# Antibody Fv design against a WYL domain-containing protein

The target is a WYL domain-containing protein from Phenylobacterium, possibly a single domain of it.

Target sequence: MDIERLSPLSRDLLRQALPDGRLVNVLYRGGSRVETGFERERRCFALGERGWLSFAGWEGAPADGEECLSKWELTRAAQVLLAEGLAQA

Starting Fv, with heavy (HC) and light (LC) chains each numbered sequentially: VH: EVQLQQPGPVLVKPGASVRMSCKASGYTSTKYVINWVKQSHGKSLEWIGIISQSKPTQKYNQKFKGKATLTVDTSSSTAYMELNSLTSEDSAVYYCTRDERMYPAPFLLNYWGQGTSVTVSS VL: DVVLTQTPLSLPVNIGDQASISCKSTKSLEDPDGFDFLDWYLQKPGQSPQLLIYLASFRASGVPDRFSGSGSGTDFTLKISRVEAEDLGVYYCFQDEEDATFGSGTKLEIK

Here is the predicted structure of the unmutated complex.
Amino acid sequence: MDIERLSPLSRDLLRQALPDGRLVNVLYRGGSRVETGFERERRCFALGERGWLSFAGWEGAPADGEECLSKWELTRAAQVLLAEGLAQA
Amino acid sequence: EVQLQQPGPVLVKPGASVRMSCKASGYTSTKYVINWVKQSHGKSLEWIGIISQSKPTQKYNQKFKGKATLTVDTSSSTAYMELNSLTSEDSAVYYCTRDERMYPAPFLLNYWGQGTSVTVSS
Amino acid sequence: DVVLTQTPLSLPVNIGDQASISCKSTKSLEDPDGFDFLDWYLQKPGQSPQLLIYLASFRASGVPDRFSGSGSGTDFTLKISRVEAEDLGVYYCFQDEEDATFGSGTKLEIK
Repeated sequence: MDIERLSPLSRDLLRQALPDGRLVNVLYRGGSRVETGFERERRCFALGERGWLSFAGWEGAPADGEECLSKWELTRAAQVLLAEGLAQA
Repeated sequence: EVQLQQPGPVLVKPGASVRMSCKASGYTSTKYVINWVKQSHGKSLEWIGIISQSKPTQKYNQKFKGKATLTVDTSSSTAYMELNSLTSEDSAVYYCTRDERMYPAPFLLNYWGQGTSVTVSS
Repeated sequence: DVVLTQTPLSLPVNIGDQASISCKSTKSLEDPDGFDFLDWYLQKPGQSPQLLIYLASFRASGVPDRFSGSGSGTDFTLKISRVEAEDLGVYYCFQDEEDATFGSGTKLEIK
């Protein structure tokens, strides 16, 4: 895992998780597909396969009156590398 | 385990319409979306479109707009596809498929129905 | 539309041979982080397709390690280190960048 090989968007995404180690993507709102949420979900999924994030479950349903959310957590390795990068910057 | 059940083969005449079902067995599938895929004999797979099981929010491949209509019946956990104005070019196997996980992840089509064979002949 | 072109269209093999299948895309499938959103499916005779490989190189659950995916950008390869009878069928690459599309297919069959 190498933070310098990540795009600015992915580094910013991982930094958003730093305060509590968590990320949330809104996939559906009121049963409607939220395209920006799916774009983030694809990125989280790929980062997960590369060891930066782990899937932490989801809430709700793609139904009227609900939001469907996916939840992700920084891996321990990612937390250490991000903390080291911040300390050096 | 959730399974996707599709009806068996159908024979229809040119110019007719056909409506086929895709039923998720065992319980309400409110956390899944359904993709539809066409496979002509001896040809590649073609993505038709996607619909949410809990609300009829659908997206179509531009090629199939006007040909295919996707709907859902949330009370029965059943998705439907209707093909209109049938021609011999519509003769194919039609699959419904969904993601393996219990949440809508990027297009990992891990569960497939057995397919409905549609034959259009005079 | 993104077009996926596979070669060869037919690949005759003996059991135990190594097999290699190419998929070429008209548009790069690499995201800004270098992740490649290209999947591989196998359709065995008389069956529905099944997922083999995702993100160009990751094996789906239950897929034997004789299957490997590689490549990036527009050029991707699926390899089978030793073909078994259960591996016969048609292989498709797949992308969902815009509208989802499948490759032209490669039939793996016995000589």

All structures and binding outcomes here are computed predictions rather than measurements.

Step 1. The predicted outcome of LC D31→K + LC D33→E is a large loss in binding. Both original aspartates form salt bridges with target R43, and D33 also hydrogen-bonds to target S7 and S10. The variant cannot be placed reliably. Lysine may be repelled by the arginine, and glutamate may be too long for the serines. The starting design remains the running best.

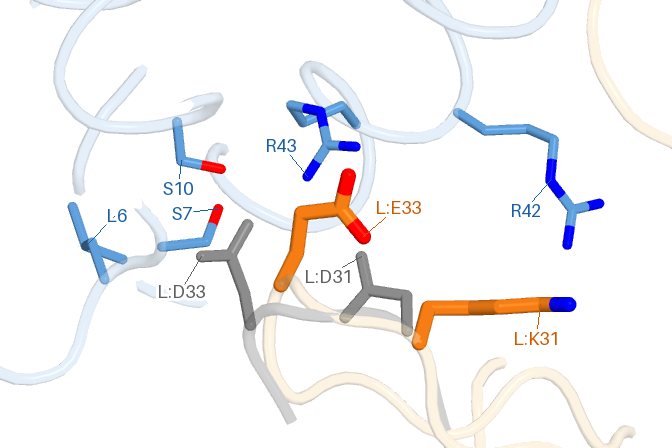
LC D31→K + LC D33→E laid onto the earlier pose near target S7, S10 and R43, with old side chains gray, new ones orange and target residues blue. Only one of the repeated predictions is pictured each time, with dashes for its possible hydrogen bonds; the text goes by what most predictions agree on, which may be fewer bonds.

Step 2. Versus the running best, HC V33→S + HC S52→P + HC S54→N + LC D33→E is predicted to bind worse. The original HC residues, in CDR-H1 and CDR-H2, graze target Y28 and P62 and rest against target A63. Again the pose is uncertain. LC D33→E recurs, which makes it a suspect, but proline could also distort CDR-H2. Nothing is kept.

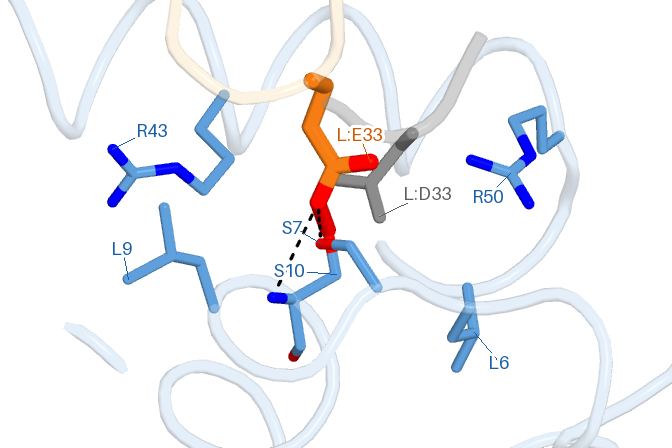
LC D33→E near target S7, S10 and R43.

Step 3. Predicted affinity increases following HC Q58→T + HC P106→I. HC position 58 makes no lasting contact with either side chain. In CDR-H3, however, isoleucine reaches target R42 and F45, which proline does not engage. Covering the phenyl ring and the arginine's aliphatic stem plausibly helps, although neither substitution is tested alone. Both enter the running best.

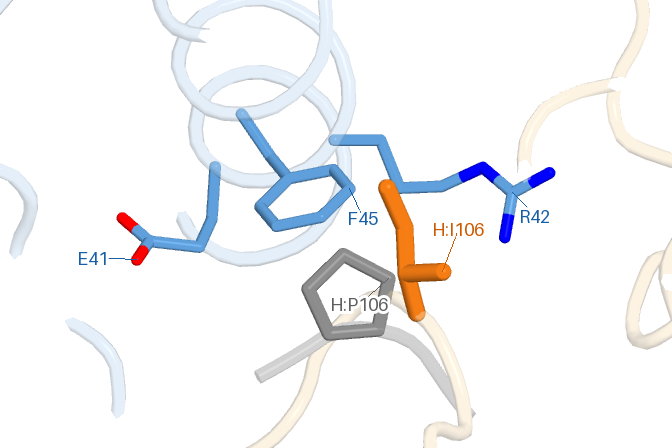
HC P106→I with target E41, R42 and F45.

Step 4. For HC A105→G + LC D96→T, the computed verdict is destabilizing for binding. HC A105 nestles against target F38, E41 and R42, with a backbone hydrogen bond to R42, whereas glycine only brushes F38. Threonine in CDR-L3 gives up the salt bridge to R42. Two holds on this arginine weaken together, which may explain the loss, and the pair is dropped.

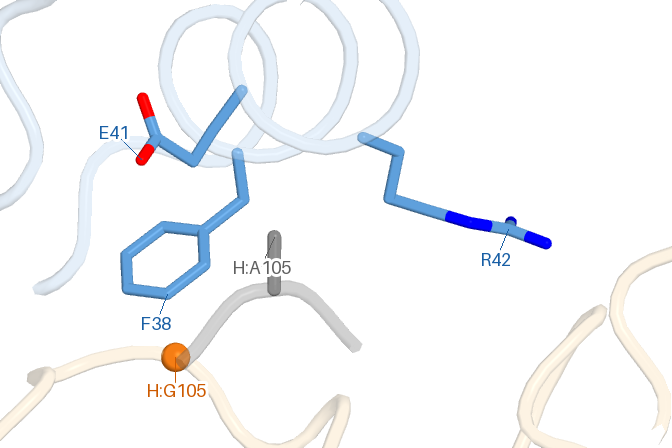
HC A105→G with target F38, E41 and R42.

Step 5. The predicted outcome of LC F35→I + LC F37→Y is essentially no change. Isoleucine in CDR-L1 keeps target A46 and R50 but loses L47, while tyrosine lies against target R42 as phenylalanine does. LC position 35 apparently need not be aromatic. The running best stands.

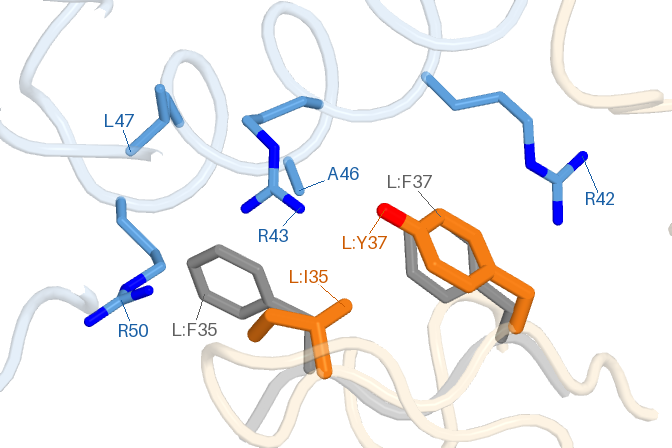
LC F35→I + LC F37→Y with target R42, A46, L47 and R50.

Step 6. Versus the running best, HC S52→F + HC T57→D + HC P104→A + LC P32→D is predicted to bind better. LC P32 only skims target S7 and R43, whereas aspartate hydrogen-bonds to the serine and pairs with the arginine. HC F52 turns a glancing contact with target Y28 into real packing, while HC D57 and A104 touch the target only lightly. The new polar and aromatic contacts may both contribute, and all four substitutions are carried forward.

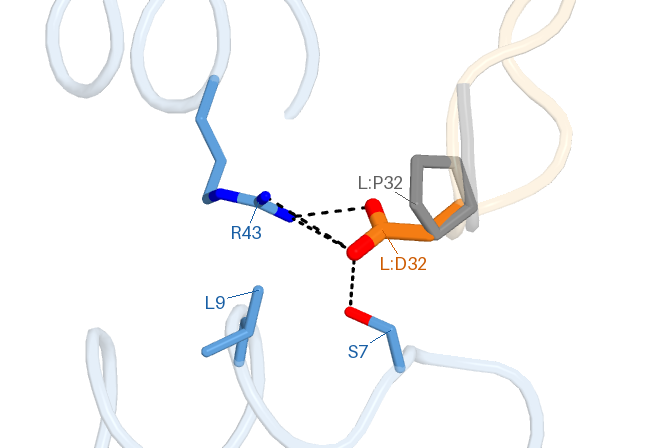
LC P32→D with target S7, L9 and R43.

Step 7. Predicted affinity is roughly maintained following HC D57→Y + HC M102→G + LC Y54→K + LC F58→L. HC Y57 gains packing with target Y28 and P62, but glycine largely gives up the methionine's contact with target W58. At LC framework position 54, lysine trades contact with target F45 and a hydrogen bond to E49 for a salt bridge to E49. LC L58 still meets that glutamate. Gains and losses may cancel, and none is retained.

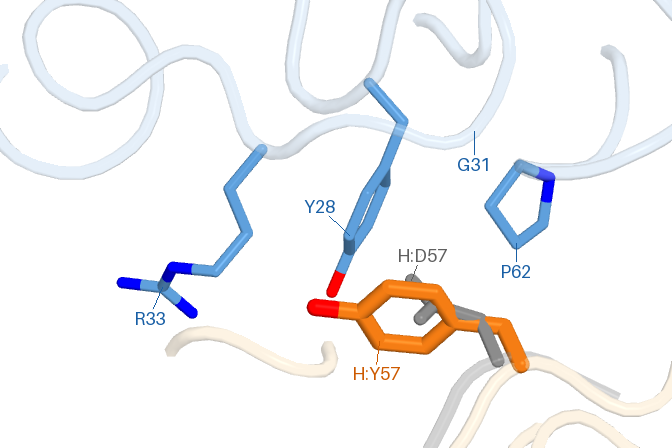
HC D57→Y with target Y28, G31, R33 and P62, the old binder laid onto the new pose.

Step 8. For HC F52→L + HC L108→V, the computed verdict is about neutral for binding. Leucine at 52 shifts from target Y28 to P62, and the shorter valine in CDR-H3 scarcely reaches target F45. Both positions seem to tolerate a smaller hydrophobic side chain. The running best is unchanged.

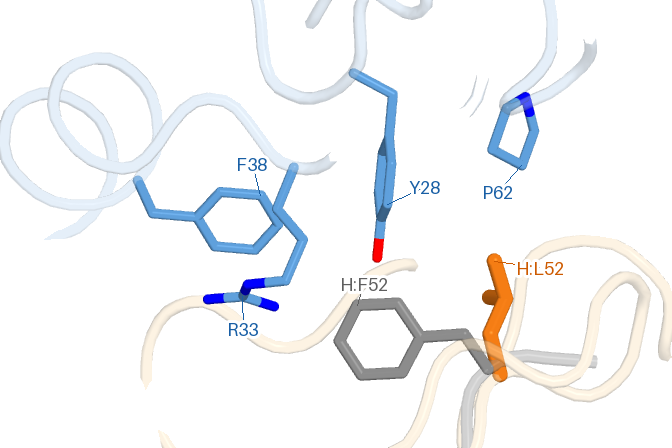
HC F52→L with target Y28, R33, F38 and P62.

Step 9. The predicted outcome of HC R101→A + HC Y103→S + HC A105→L + LC F35→W is a large loss. HC R101 lies against target F45, F55 and W72, and HC Y103 against target L27, W58, P62 and C68. Their small replacements abandon most of this surface. HC L105 keeps only target E41, and HC I106 loses its packing, while LC W35 preserves the old contacts. Stripping CDR-H3 of its large side chains is the likely cause. The variant is discarded.

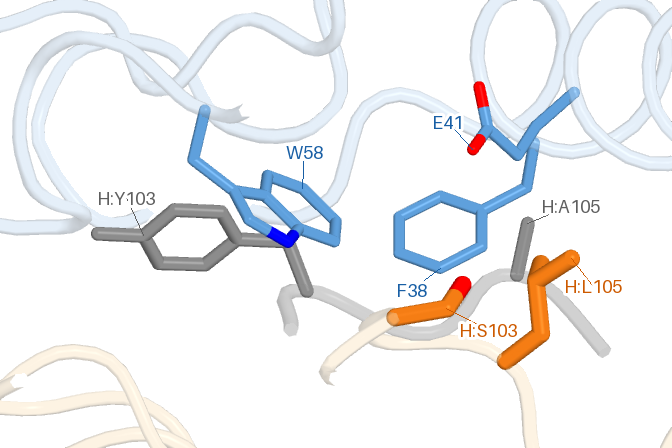
HC Y103→S + HC A105→L with target F38, E41 and W58, the old binder laid onto the new pose.

Step 10. Versus the running best, HC K55→Y + LC D96→T is predicted to bind worse. Tyrosine in CDR-H2 exchanges a salt bridge with target D64 for packing against target Y28 and G31 and a hydrogen bond to the G31 backbone. LC T96 replaces its salt bridge to target R42 with hydrogen bonds. Losing both ion pairs may outweigh the new contacts, so far as the structure explains it. Neither substitution is kept.

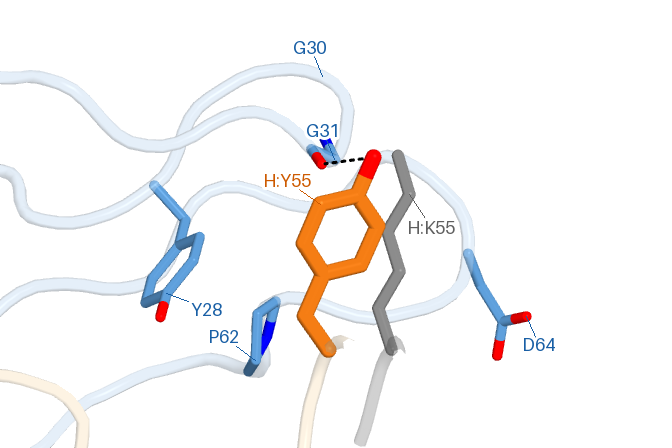
HC K55→Y with target Y28, G31 and D64.

Step 11. Predicted affinity is about the same following HC K55→H + HC Y103→W. Histidine also loses target D64, but rests against target P62 and hydrogen-bonds to its backbone. Tryptophan keeps the tyrosine's packing partners and adds target Y28. The D64 salt bridge therefore looks replaceable, and HC position 103 has room for a larger ring. The running best stays.

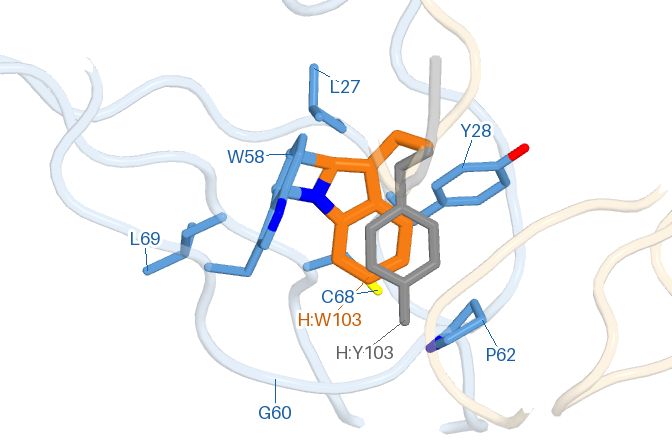
HC Y103→W with target L27, Y28, W58, P62 and C68.

Step 12. For LC F37→W + LC D96→T, the computed verdict is stabilizing for binding. The larger indole keeps target R42 and extends to A46, while threonine hydrogen-bonds to R42 in place of the salt bridge. Elsewhere, HC D57 pairs with target R33 and HC F52 moves from target Y28 to F38. Since LC D96→T also appears in the losses at steps 4 and 10, tryptophan is the likelier source of the gain, though it is not tested alone. Both join the running best.

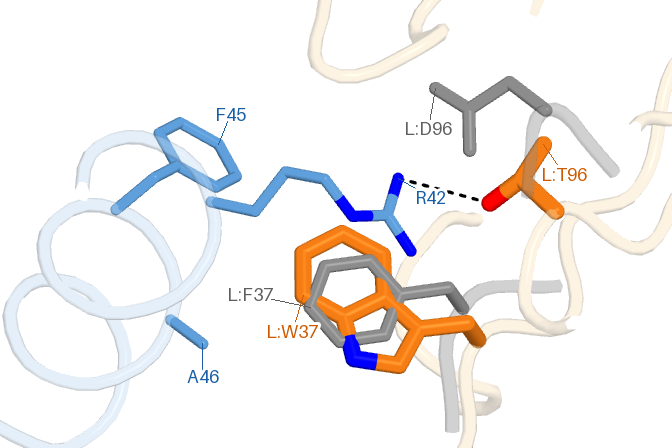
LC F37→W + LC D96→T with target R42, F45 and A46.

Step 13. The predicted outcome of HC I106→N + LC F35→Y is no clear change. Asparagine retains target F45 and the backbone hydrogen bond to R42, but no longer packs against that arginine. Tyrosine adds target L47 to A46 and R50. Either the effects offset, or HC position 106 does not strictly need a hydrophobic residue. Neither is adopted.

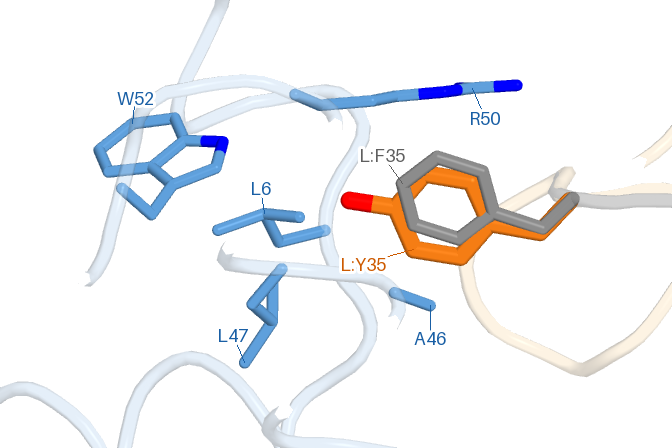
LC F35→Y with target A46, L47 and R50.

Step 14. Versus the running best, HC F52→Y + LC F35→L + LC W37→F + LC Y54→N is predicted to bind far worse. HC Y52 loosens from target R33 and F38, and LC F37 loses target A46. LC N54 is apparently too short to hold target F45 and E49, while LC L35 keeps its contacts. Packing thins in several places at once, so no single substitution can be blamed. The set is rejected.

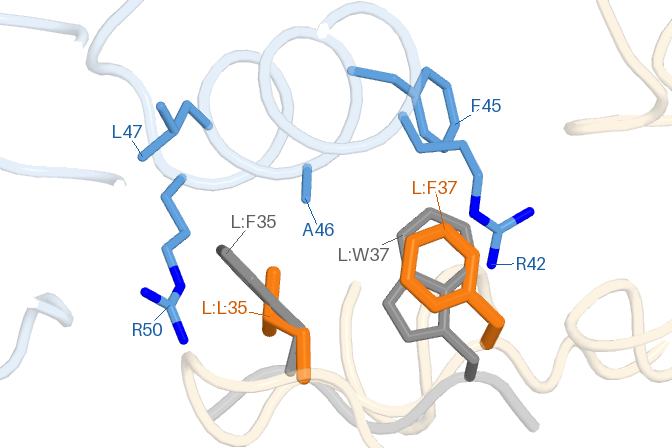
LC F35→L + LC W37→F with target R42, A46 and R50.

Step 15. Predicted affinity decreases sharply following HC S54→H + HC Y103→F + LC F35→P + LC L55→F. Histidine moves a hydrogen bond from the backbone of target G31 to that of P62. HC F103 still meets target W58, P62 and C68 but loses a backbone hydrogen bond to Y28. LC P35 loses target A46, and LC F55 in CDR-L2 adds target F45. These modest shifts do not explain so large a drop, though proline may strain CDR-L1. Nothing is carried forward.

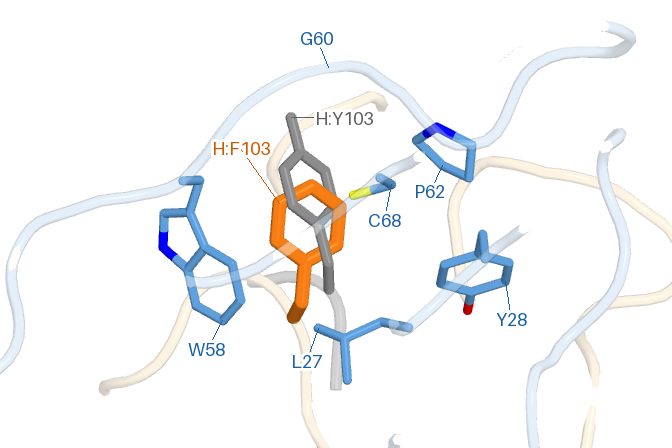
HC Y103→F with target Y28, W58, P62 and C68.

Step 16. For HC L108→F + LC W37→D, the computed verdict is strongly destabilizing for binding. The original leucine rests against target F45, and the tryptophan covers target R42 and A46. No dependable pose emerges for the variant. Aspartate might seem a natural partner for arginine, but it removes the broad ring and probably buries a charge. Phenylalanine may also crowd F45. The running best stands.

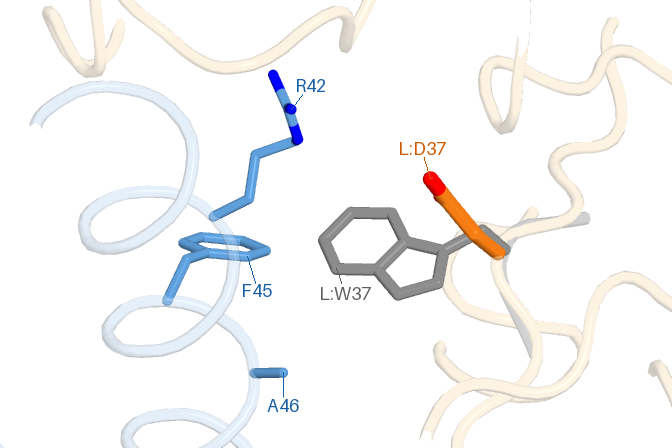
LC W37→D with target R42, F45 and A46.

Step 17. The predicted outcome of HC F107→S + LC D33→H is little or no change. HC F107 only grazes target R42, so serine gives up little. Histidine loses the salt bridge to target R43 but still hydrogen-bonds to S7 and S10, and lies against L9, L13 and R43. LC D31 now pairs with R43, perhaps compensating. Neither substitution is kept.

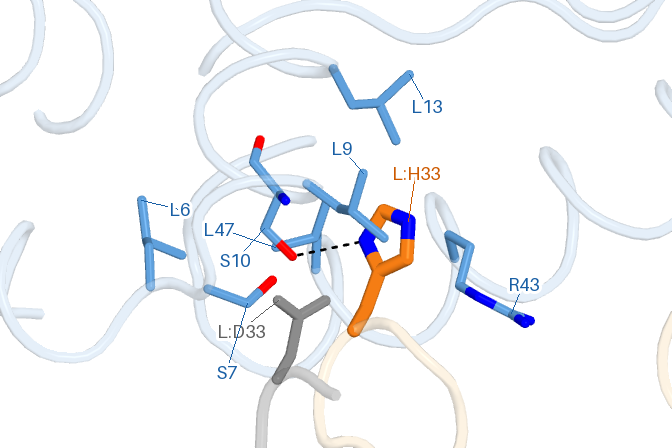
LC D33→H with target S7, L9, S10, L13 and R43.

The overall best is the design from step 12, which has a confidently modelled interface and is predicted to bind far better than the start. It carries HC S52→F + T57→D + Q58→T + P104→A + P106→I and LC P32→D + F37→W + D96→T.

Final sequence: VH: EVQLQQPGPVLVKPGASVRMSCKASGYTSTKYVINWVKQSHGKSLEWIGIIFQSKPDTKYNQKFKGKATLTVDTSSSTAYMELNSLTSEDSAVYYCTRDERMYAAIFLLNYWGQGTSVTVSS VL: DVVLTQTPLSLPVNIGDQASISCKSTKSLEDDDGFDWLDWYLQKPGQSPQLLIYLASFRASGVPDRFSGSGSGTDFTLKISRVEAEDLGVYYCFQTEEDATFGSGTKLEIK

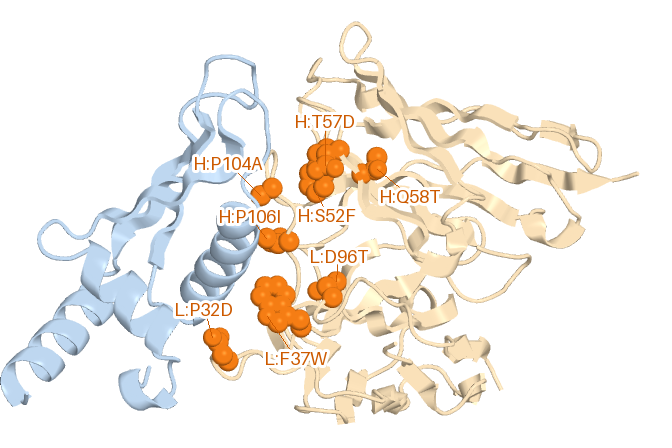
The final complex, with the target pale blue, the binder pale orange and side chains that differ from the start as orange spheres.

The predictions favor a binder that covers the target helix bearing R42, F45, A46 and E49. That means an aromatic at LC 37, preferably tryptophan, hydrogen bonding or an ion pair at LC 96, and isoleucine or asparagine at HC 106. LC 54 favors a side chain long enough to engage E49, such as tyrosine or lysine. LC 35 accepts several bulky residues.

Around target W58, the predictions favor arginine at HC 101 and tyrosine or tryptophan at HC 103. Alanine at HC 105 and phenylalanine or leucine at HC 52 suit the neighboring surface. Target S7, S10 and R43 call for hydrogen-bonding and acidic side chains at LC 31–33, and HC D57 complements target R33.

The changes to avoid, each seen only in combination with others, are lysine at LC 31, glutamate at LC 33, proline at LC 35, aspartate at LC 37, asparagine at LC 54, small residues at HC 101 and 103, and glycine or leucine at HC 105.